The target is 7,8-dihydroneopterin aldolase from Legionellales, and the binder is a 70-residue miniprotein.

Target sequence: MDTLSIHQLKLMTLIGINPDERINPQMLTMDIVMQYDASHAIHSDDINHAINYANVTSAIEQLTQTTHFNLIEALAERTCELLLTKFPIGSITLTINKQPVDMPNIDHVSIAITRTCSVPIL

Starting design: SEEEELEEAREIARRALAYAGQRKGSVDAVPFEEFKDYFRLPVIDSSERLKKMSDEEVRELFEEMKAEAQ

Structure prediction before any mutation:
Amino acid sequence: MDTLSIHQLKLMTLIGINPDERINPQMLTMDIVMQYDASHAIHSDDINHAINYANVTSAIEQLTQTTHFNLIEALAERTCELLLTKFPIGSITLTINKQPVDMPNIDHVSIAITRTCSVPIL
Amino acid sequence: SEEEELEEAREIARRALAYAGQRKGSVDAVPFEEFKDYFRLPVIDSSERLKKMSDEEVRELFEEMKAEAQ
């Protein structure tokens, strides 16, 4: 299993429970670490046998445009469900960073989750 | 092409069933509504054909993937 990482994906979305947060988009960042079998991509030198990181980021952007979450935990869970069902990924570690609007002494808060799927890849 | 879209739908359905089955402990324990939720999620940025699949078409995929998992 090899690792593909996307660092600091920037997303603008509605997030949080405060009334202002329900109407004013905020920037989040995501770190996305994906484990998958890269053997076909390595032997073929063909993007069609690899995880295309442009397609990964496009899917996440579409999710945040069509669904708004209250909690960063819920966004994280749904993002992992999206990626594990859309792409042939064995394991994801996802971190979401959010700057809390009412806590100027904190740079950001984070949630980190790991989710797996055991689908055979041929 | 339409054949490529149907193959994409099968790949998504296979992964949706595998993920839901993993959480339930068996593919046989997966309710259709849970499979449907996991199937429809990744099609949000797919072709209009996949977005417009009826619940009946999604149920046929569900039964096909359960049979394949045997």

The binder's first helix lies against the target from Glu77 to Pro88 and along Thr116 to Val119. Its second helix rests on the target's helical residues Arg78, Glu81, Leu82, Thr85 and Lys86, and the loop that follows reaches the target's Ala59, Gln62 and Leu63. Every structure and outcome here comes from prediction, and none from experiment. Each mutant carries one swap in the binder and is compared with the current lead, initially the starting design.

Q: What happens on swapping glutamine 22 to lysine, in the first helix?

A: Predicted affinity falls sharply, and the mutant has no reliable pose. Glutamine hydrogen-bonds to the target's backbone at Thr116 and Ser118. Its amide can both donate and accept, which lysine probably cannot imitate.

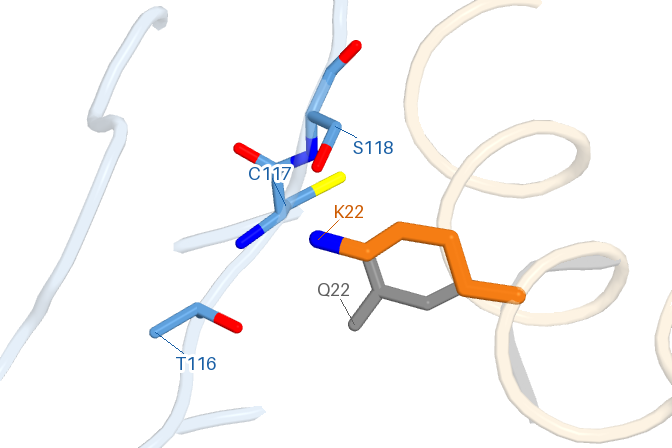
Glutamine 22 to lysine, overlaid on the earlier pose near Thr116 and Ser118, with the old side chain gray, the new one orange and target residues blue. These views use one predicted model apiece and draw its polar contacts as dashes; the discussion ignores those that don't recur across predictions.

Q: How does leucine 41 to valine, in the second helix, fare?

A: The modelled interface deteriorates badly, leaving the binder's placement uncertain. Leucine nestles against the target's Arg78, Glu81 and Leu82, and valine may be too short to fill that space.

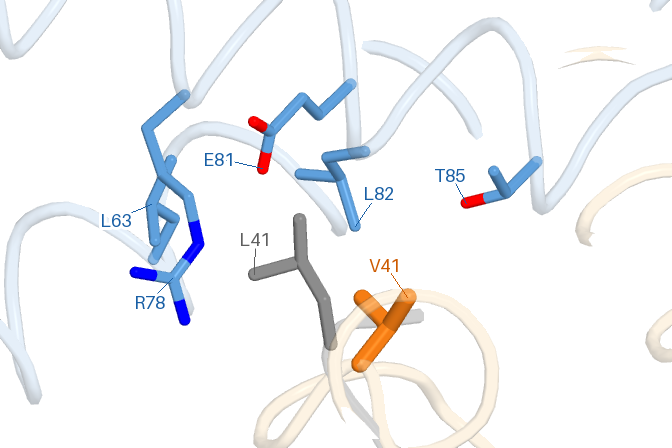
Leucine 41 to valine, with the target's Arg78, Glu81 and Leu82.

Q: What about tyrosine 38 to aspartate, in the same helix?

A: Predicted affinity falls steeply, and no dependable pose emerges. The ring lay against the target's Glu81, so aspartate would put one negative charge beside another, a likely source of repulsion.

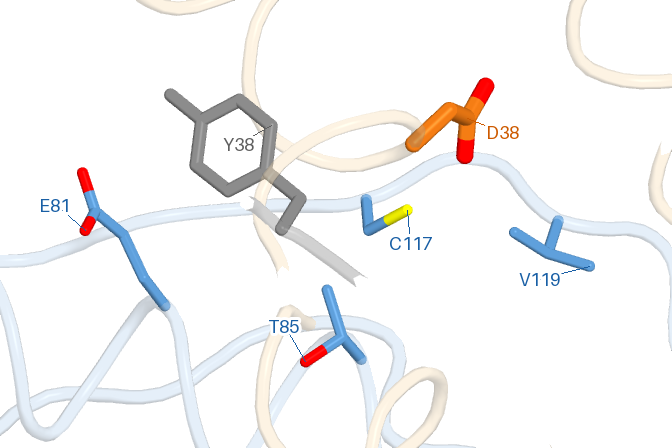
Tyrosine 38 to aspartate, overlaid on the earlier pose near the target's Glu81 and Thr85.

Q: What follows from arginine 15 to methionine, in the first helix?

A: The modelled interface deteriorates severely, with no trustworthy arrangement. Arginine lies across the target's Thr85, Phe87 and Pro88 and hydrogen-bonds to the backbone of Lys86. Methionine keeps a long, greasy chain but cannot donate that bond, which may explain the loss.

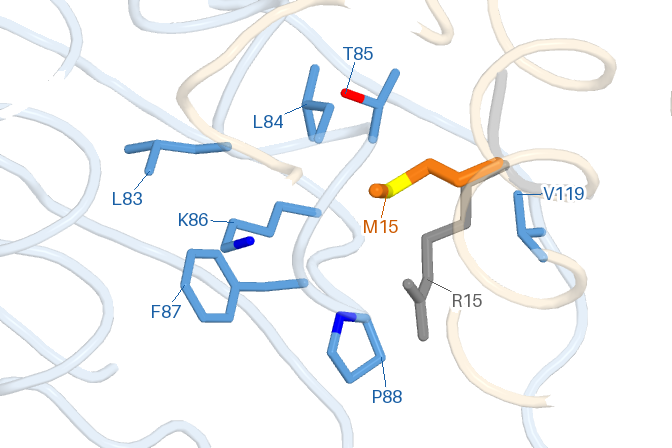
Arginine 15 to methionine, overlaid on the earlier pose near the target's Thr85, Lys86, Phe87 and Pro88.

Q: And tyrosine 19 to histidine, one turn along?

A: Predicted affinity falls a long way, and the pose is in doubt. Tyrosine covers the target's Glu81, Leu84 and Cys117. The smaller, more polar histidine ring presumably covers them less well.

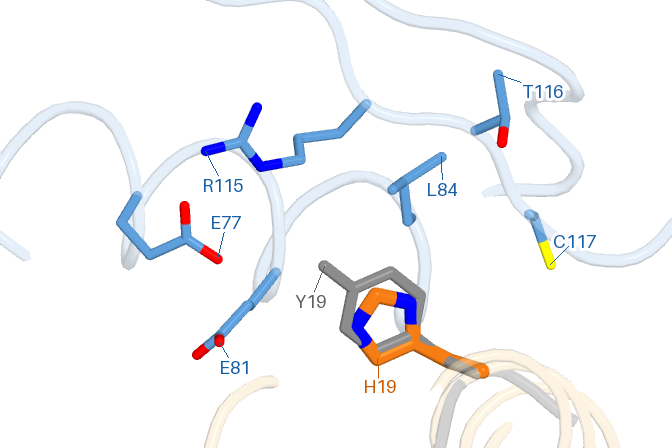
Tyrosine 19 to histidine, with the target's Glu81, Leu84 and Cys117.

Q: What does tyrosine 38 to lysine do?

A: The modelled interface improves, and this mutant becomes the current lead. Ring packing on the target's Glu81 gives way to a salt bridge. Given the aspartate result, charge appears to matter here. The binder's Tyr19 also gains contact with the target's Glu77 and Thr116, while its Asp45 and Ser46 lose contact with the target's Ala59 and Lys86, respectively.

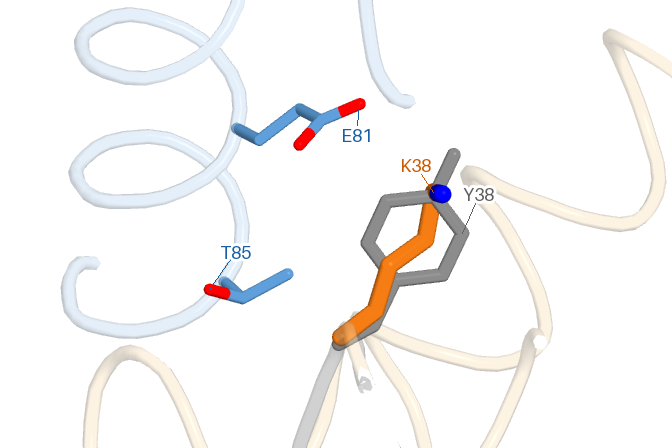
Tyrosine 38 to lysine, with the target's Glu81 and Thr85.

Q: With Lys38 kept, how does proline 42 to alanine, in the second helix, turn out?

A: Predicted affinity rises, making this the current lead. Like proline, alanine sits on the target's Thr85 and Lys86, with a backbone hydrogen bond to the latter, so these contacts do not explain the gain. Alanine may let the helix settle differently: the binder's Glu8 now pairs with the target's Lys86 and its Asp45 bonds to the Ala59 backbone, though contacts with the target's Val119 and Glu77 are lost.

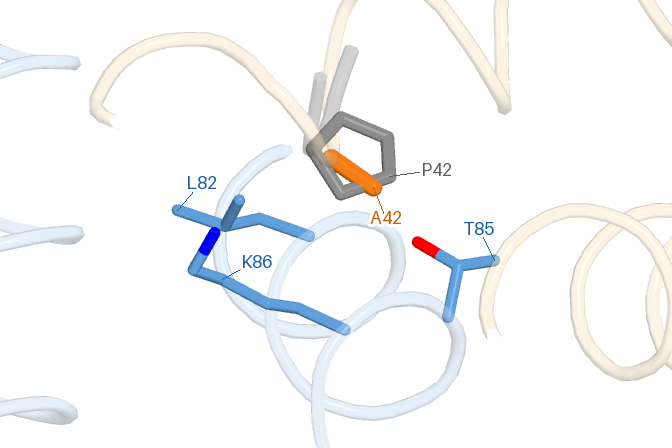
Proline 42 to alanine, with the target's Leu82, Thr85 and Lys86.

Q: On a lead carrying Lys38 and Ala42, what comes of alanine 18 to glycine, in the first helix?

A: Predicted affinity holds roughly steady, and the swap is not kept. Alanine only grazes the target's Cys117, Ser118 and Val119, and glycine just brushes Val119, so there seems little to lose.

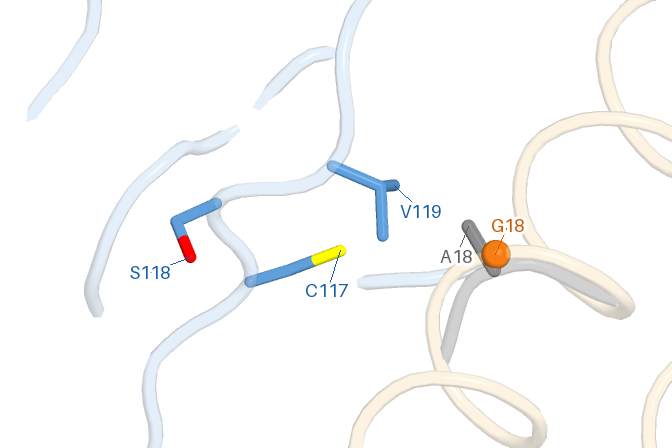
Alanine 18 to glycine, with the target's Cys117, Ser118 and Val119.

Q: How about alanine 42 to tryptophan?

A: The modelled interface deteriorates drastically, and the mutant cannot be placed reliably. Alanine sits close against the target's Thr85 and Lys86, where a double ring probably has no room.

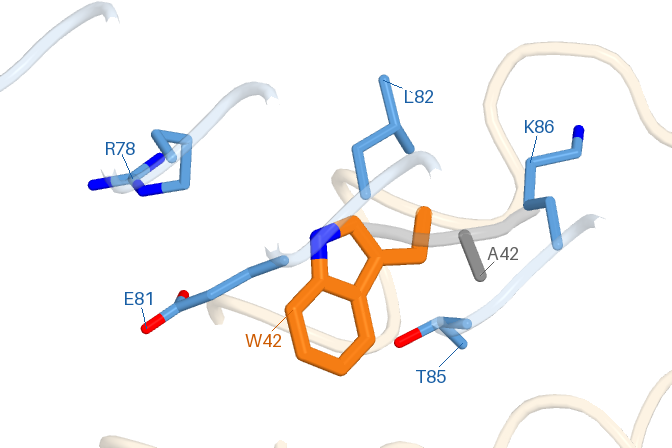
Alanine 42 to tryptophan, with the target's Leu82, Thr85 and Lys86.

Q: What is the effect of alanine 29 to glutamate, in the loop between the first two helices?

A: The modelled interface is essentially unchanged, so the lead stands. Neither residue makes lasting contact with the target, and the added charge presumably faces solvent.

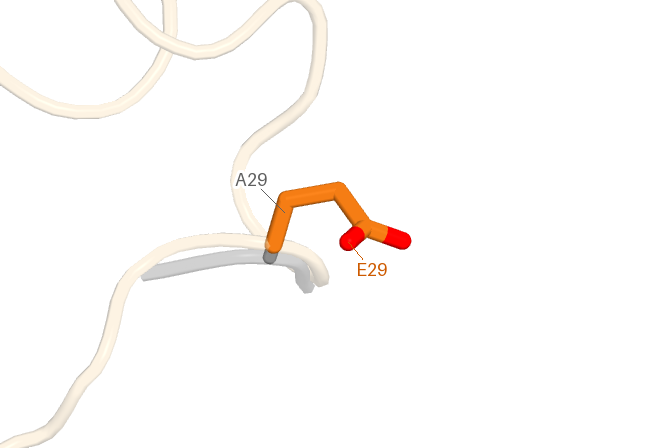
Alanine 29 to glutamate, with no target residue near enough to draw.

Q: Where does alanine 18 to threonine leave the design?

A: Predicted affinity stays about level, and alanine remains. Threonine turns a glancing touch into packing on the target's Cys117 and Ser118, but the binder's Lys38 loses its packing on the target's Glu81. An added contact need not bring a net gain.

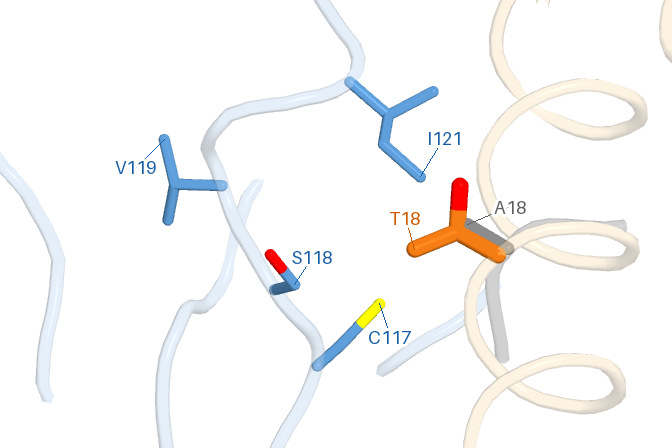
Alanine 18 to threonine, with the target's Cys117, Ser118 and Val119.

Q: What happens with isoleucine 44 to serine, in the loop after the second helix?

A: Predicted affinity falls. Isoleucine's packing on the target's Gln62 and Leu63 is replaced by hydrogen bonding to Gln62, and the binder's Asp45 lets go of the target's Ala59 backbone. Exposed polar bonds compete with water and probably do not repay the lost hydrophobic cover.

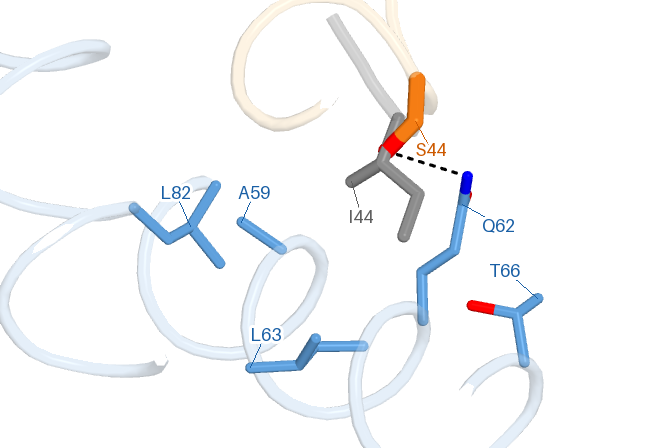
Isoleucine 44 to serine, with the target's Ala59, Gln62 and Leu63.

Q: How does alanine 16 to phenylalanine, in the first helix, do?

A: The modelled interface deteriorates greatly. Alanine scarcely reaches the target's Thr85, whereas the ring presses on both Glu81 and Thr85. It seems to shift the helix: despite some new contacts, the binder's Glu8, Tyr19 and Gln22 lose their holds on the target's Lys86, Thr85 and Thr116, respectively.

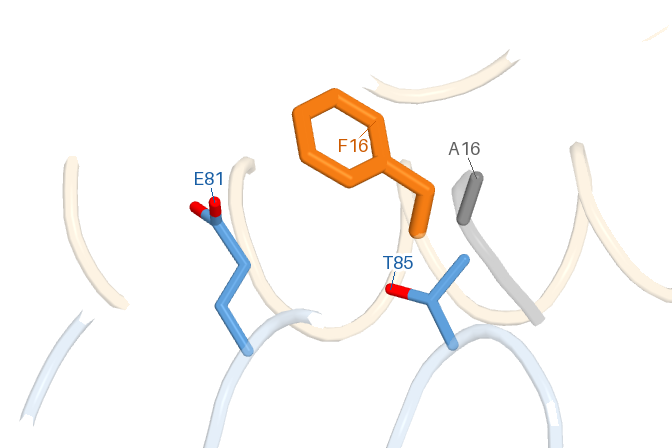
Alanine 16 to phenylalanine, with the target's Glu81 and Thr85.

Q: What of aspartate 37 to tryptophan, in the second helix?

A: Predicted affinity falls heavily, with no credible pose. Aspartate forms a salt bridge with the target's Arg78, although it also lies near the like-charged Glu81. Losing the bridge, adding bulk, or both could be responsible.

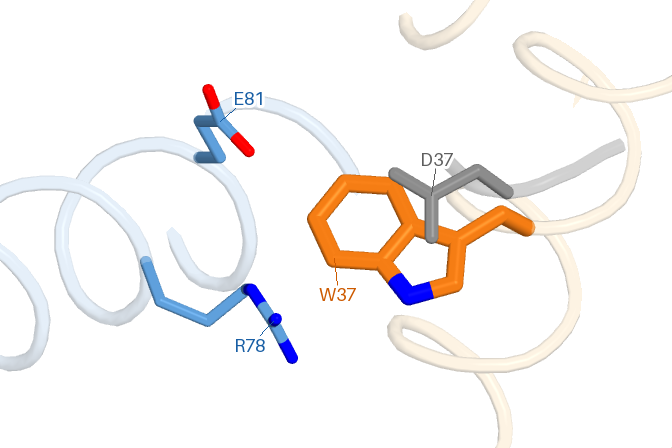
Aspartate 37 to tryptophan, with the target's Arg78 and Glu81.

Q: What results from leucine 41 to aspartate?

A: The modelled interface deteriorates markedly. Aspartate pairs with the target's Arg78 but gives up leucine's packing on Arg78, Glu81 and Leu82, and the binder's Asp37 loses its own bridge to that arginine. In effect, a salt bridge moves while hydrophobic contact disappears, which likely accounts for the drop.

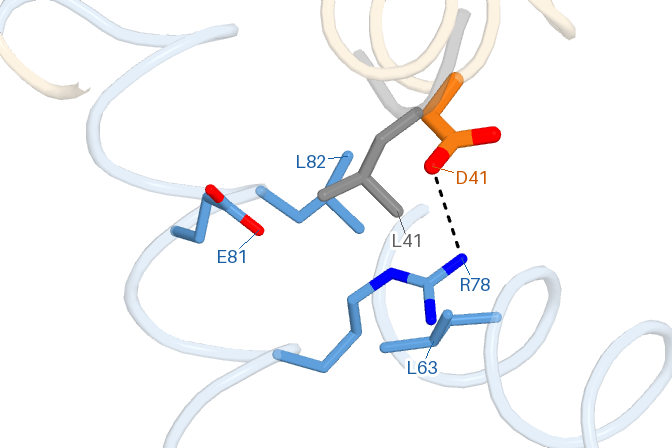
Leucine 41 to aspartate, with the target's Arg78, Glu81 and Leu82.

Q: And arginine 23 to tyrosine, in the first helix?

A: Predicted affinity hardly moves, and the lead is retained. Arginine pairs with the target's Glu77 but sits near its positive Arg115, while tyrosine merely skims Thr116. The lost attraction and the relieved repulsion may cancel.

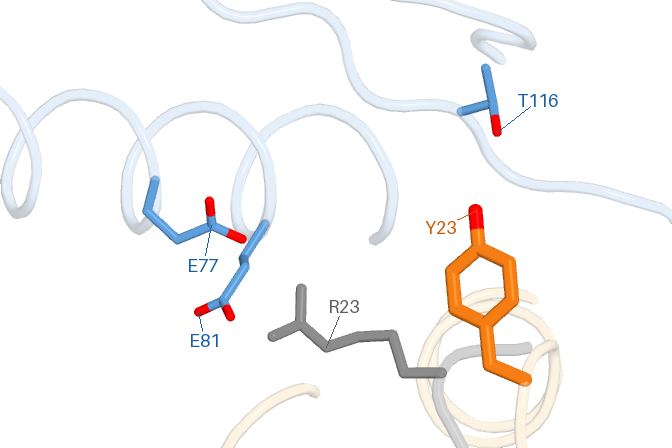
Arginine 23 to tyrosine, with the target's Glu77, Glu81 and Thr116.

Q: What does leucine 41 to valine do now that Lys38 and Ala42 are present?

A: Once again, predicted affinity falls sharply. This time a pose is available: valine still touches the target's Leu82 but no longer packs against Arg78 or Glu81, supporting the idea that this position needs leucine's reach.

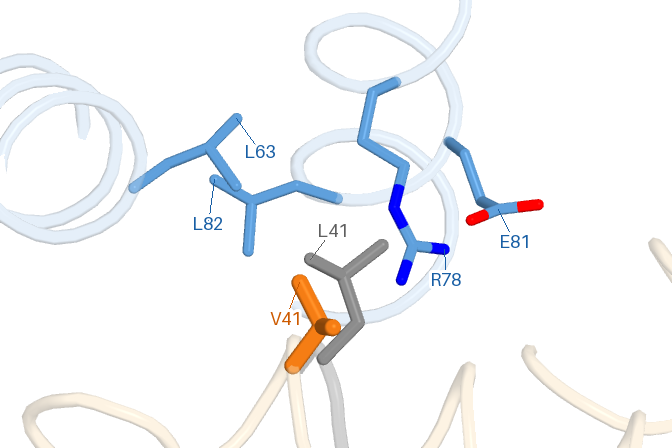
Leucine 41 to valine, with the target's Leu63, Arg78, Glu81 and Leu82.

Q: How does alanine 42 to phenylalanine fare?

A: The modelled interface deteriorates severely, and no convincing pose is found. As with tryptophan, the ring is probably too large for the space by the target's Thr85 and Lys86, which accepts proline or alanine.

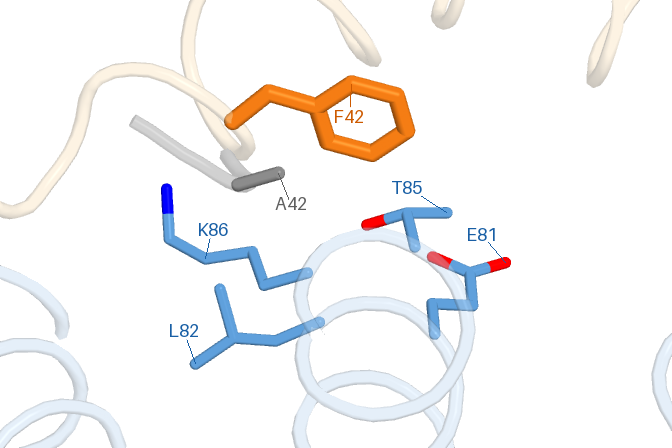
Alanine 42 to phenylalanine, with the target's Leu82, Thr85 and Lys86.

Q: What comes of aspartate 45 to tryptophan, in the loop after the second helix?

A: Predicted affinity is much the same, and aspartate stays. The swap gives up a salt bridge with the target's Lys86 and a hydrogen bond to its Ala59 backbone. Tryptophan extends the packing on Ala59 and Gln62 to Asn55 and Ser58, and bonds to Lys86 through its own backbone, apparently an even trade.

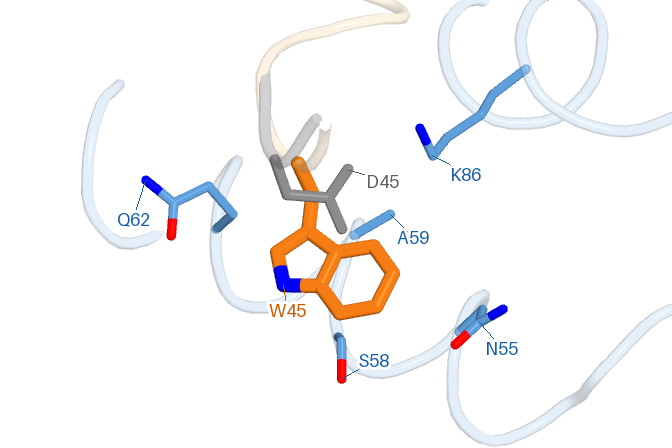
Aspartate 45 to tryptophan, with the target's Asn55, Ser58, Ala59, Gln62 and Lys86.

The best design overall combines tyrosine 38 to lysine with proline 42 to alanine. Its predicted affinity is far above that of the start, and its interface is modelled with confidence.

Final design: SEEEELEEAREIARRALAYAGQRKGSVDAVPFEEFKDKFRLAVIDSSERLKKMSDEEVRELFEEMKAEAQ

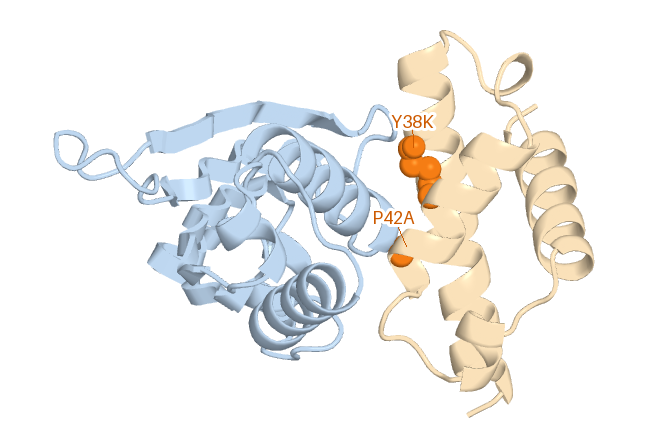
The final complex, with the target pale blue, the binder pale orange and the side chains that differ from the start as orange spheres.

The predictions favor a binder that covers the target's helix from Arg78 to Lys86 and matches its charges. On the binder's second helix, that means leucine at 41 for hydrophobic reach, a small residue at 42, aspartate at 37 facing the target's Arg78, and lysine at 38 facing its Glu81. On the first helix, they favor Arg15 and Gln22 for hydrogen bonds to the target's backbone, and the broad ring of Tyr19 over its Leu84. In the loop, the binder's position 44 does better with a hydrophobic side chain against the target's Leu63.

Binder positions 18, 23, 29 and 45 tolerate the swaps tried. The changes to avoid, by these predictions, are large rings at 16, 37 or 42, a negative charge at 38 or 41, and shorter side chains at 19, 41 or 44.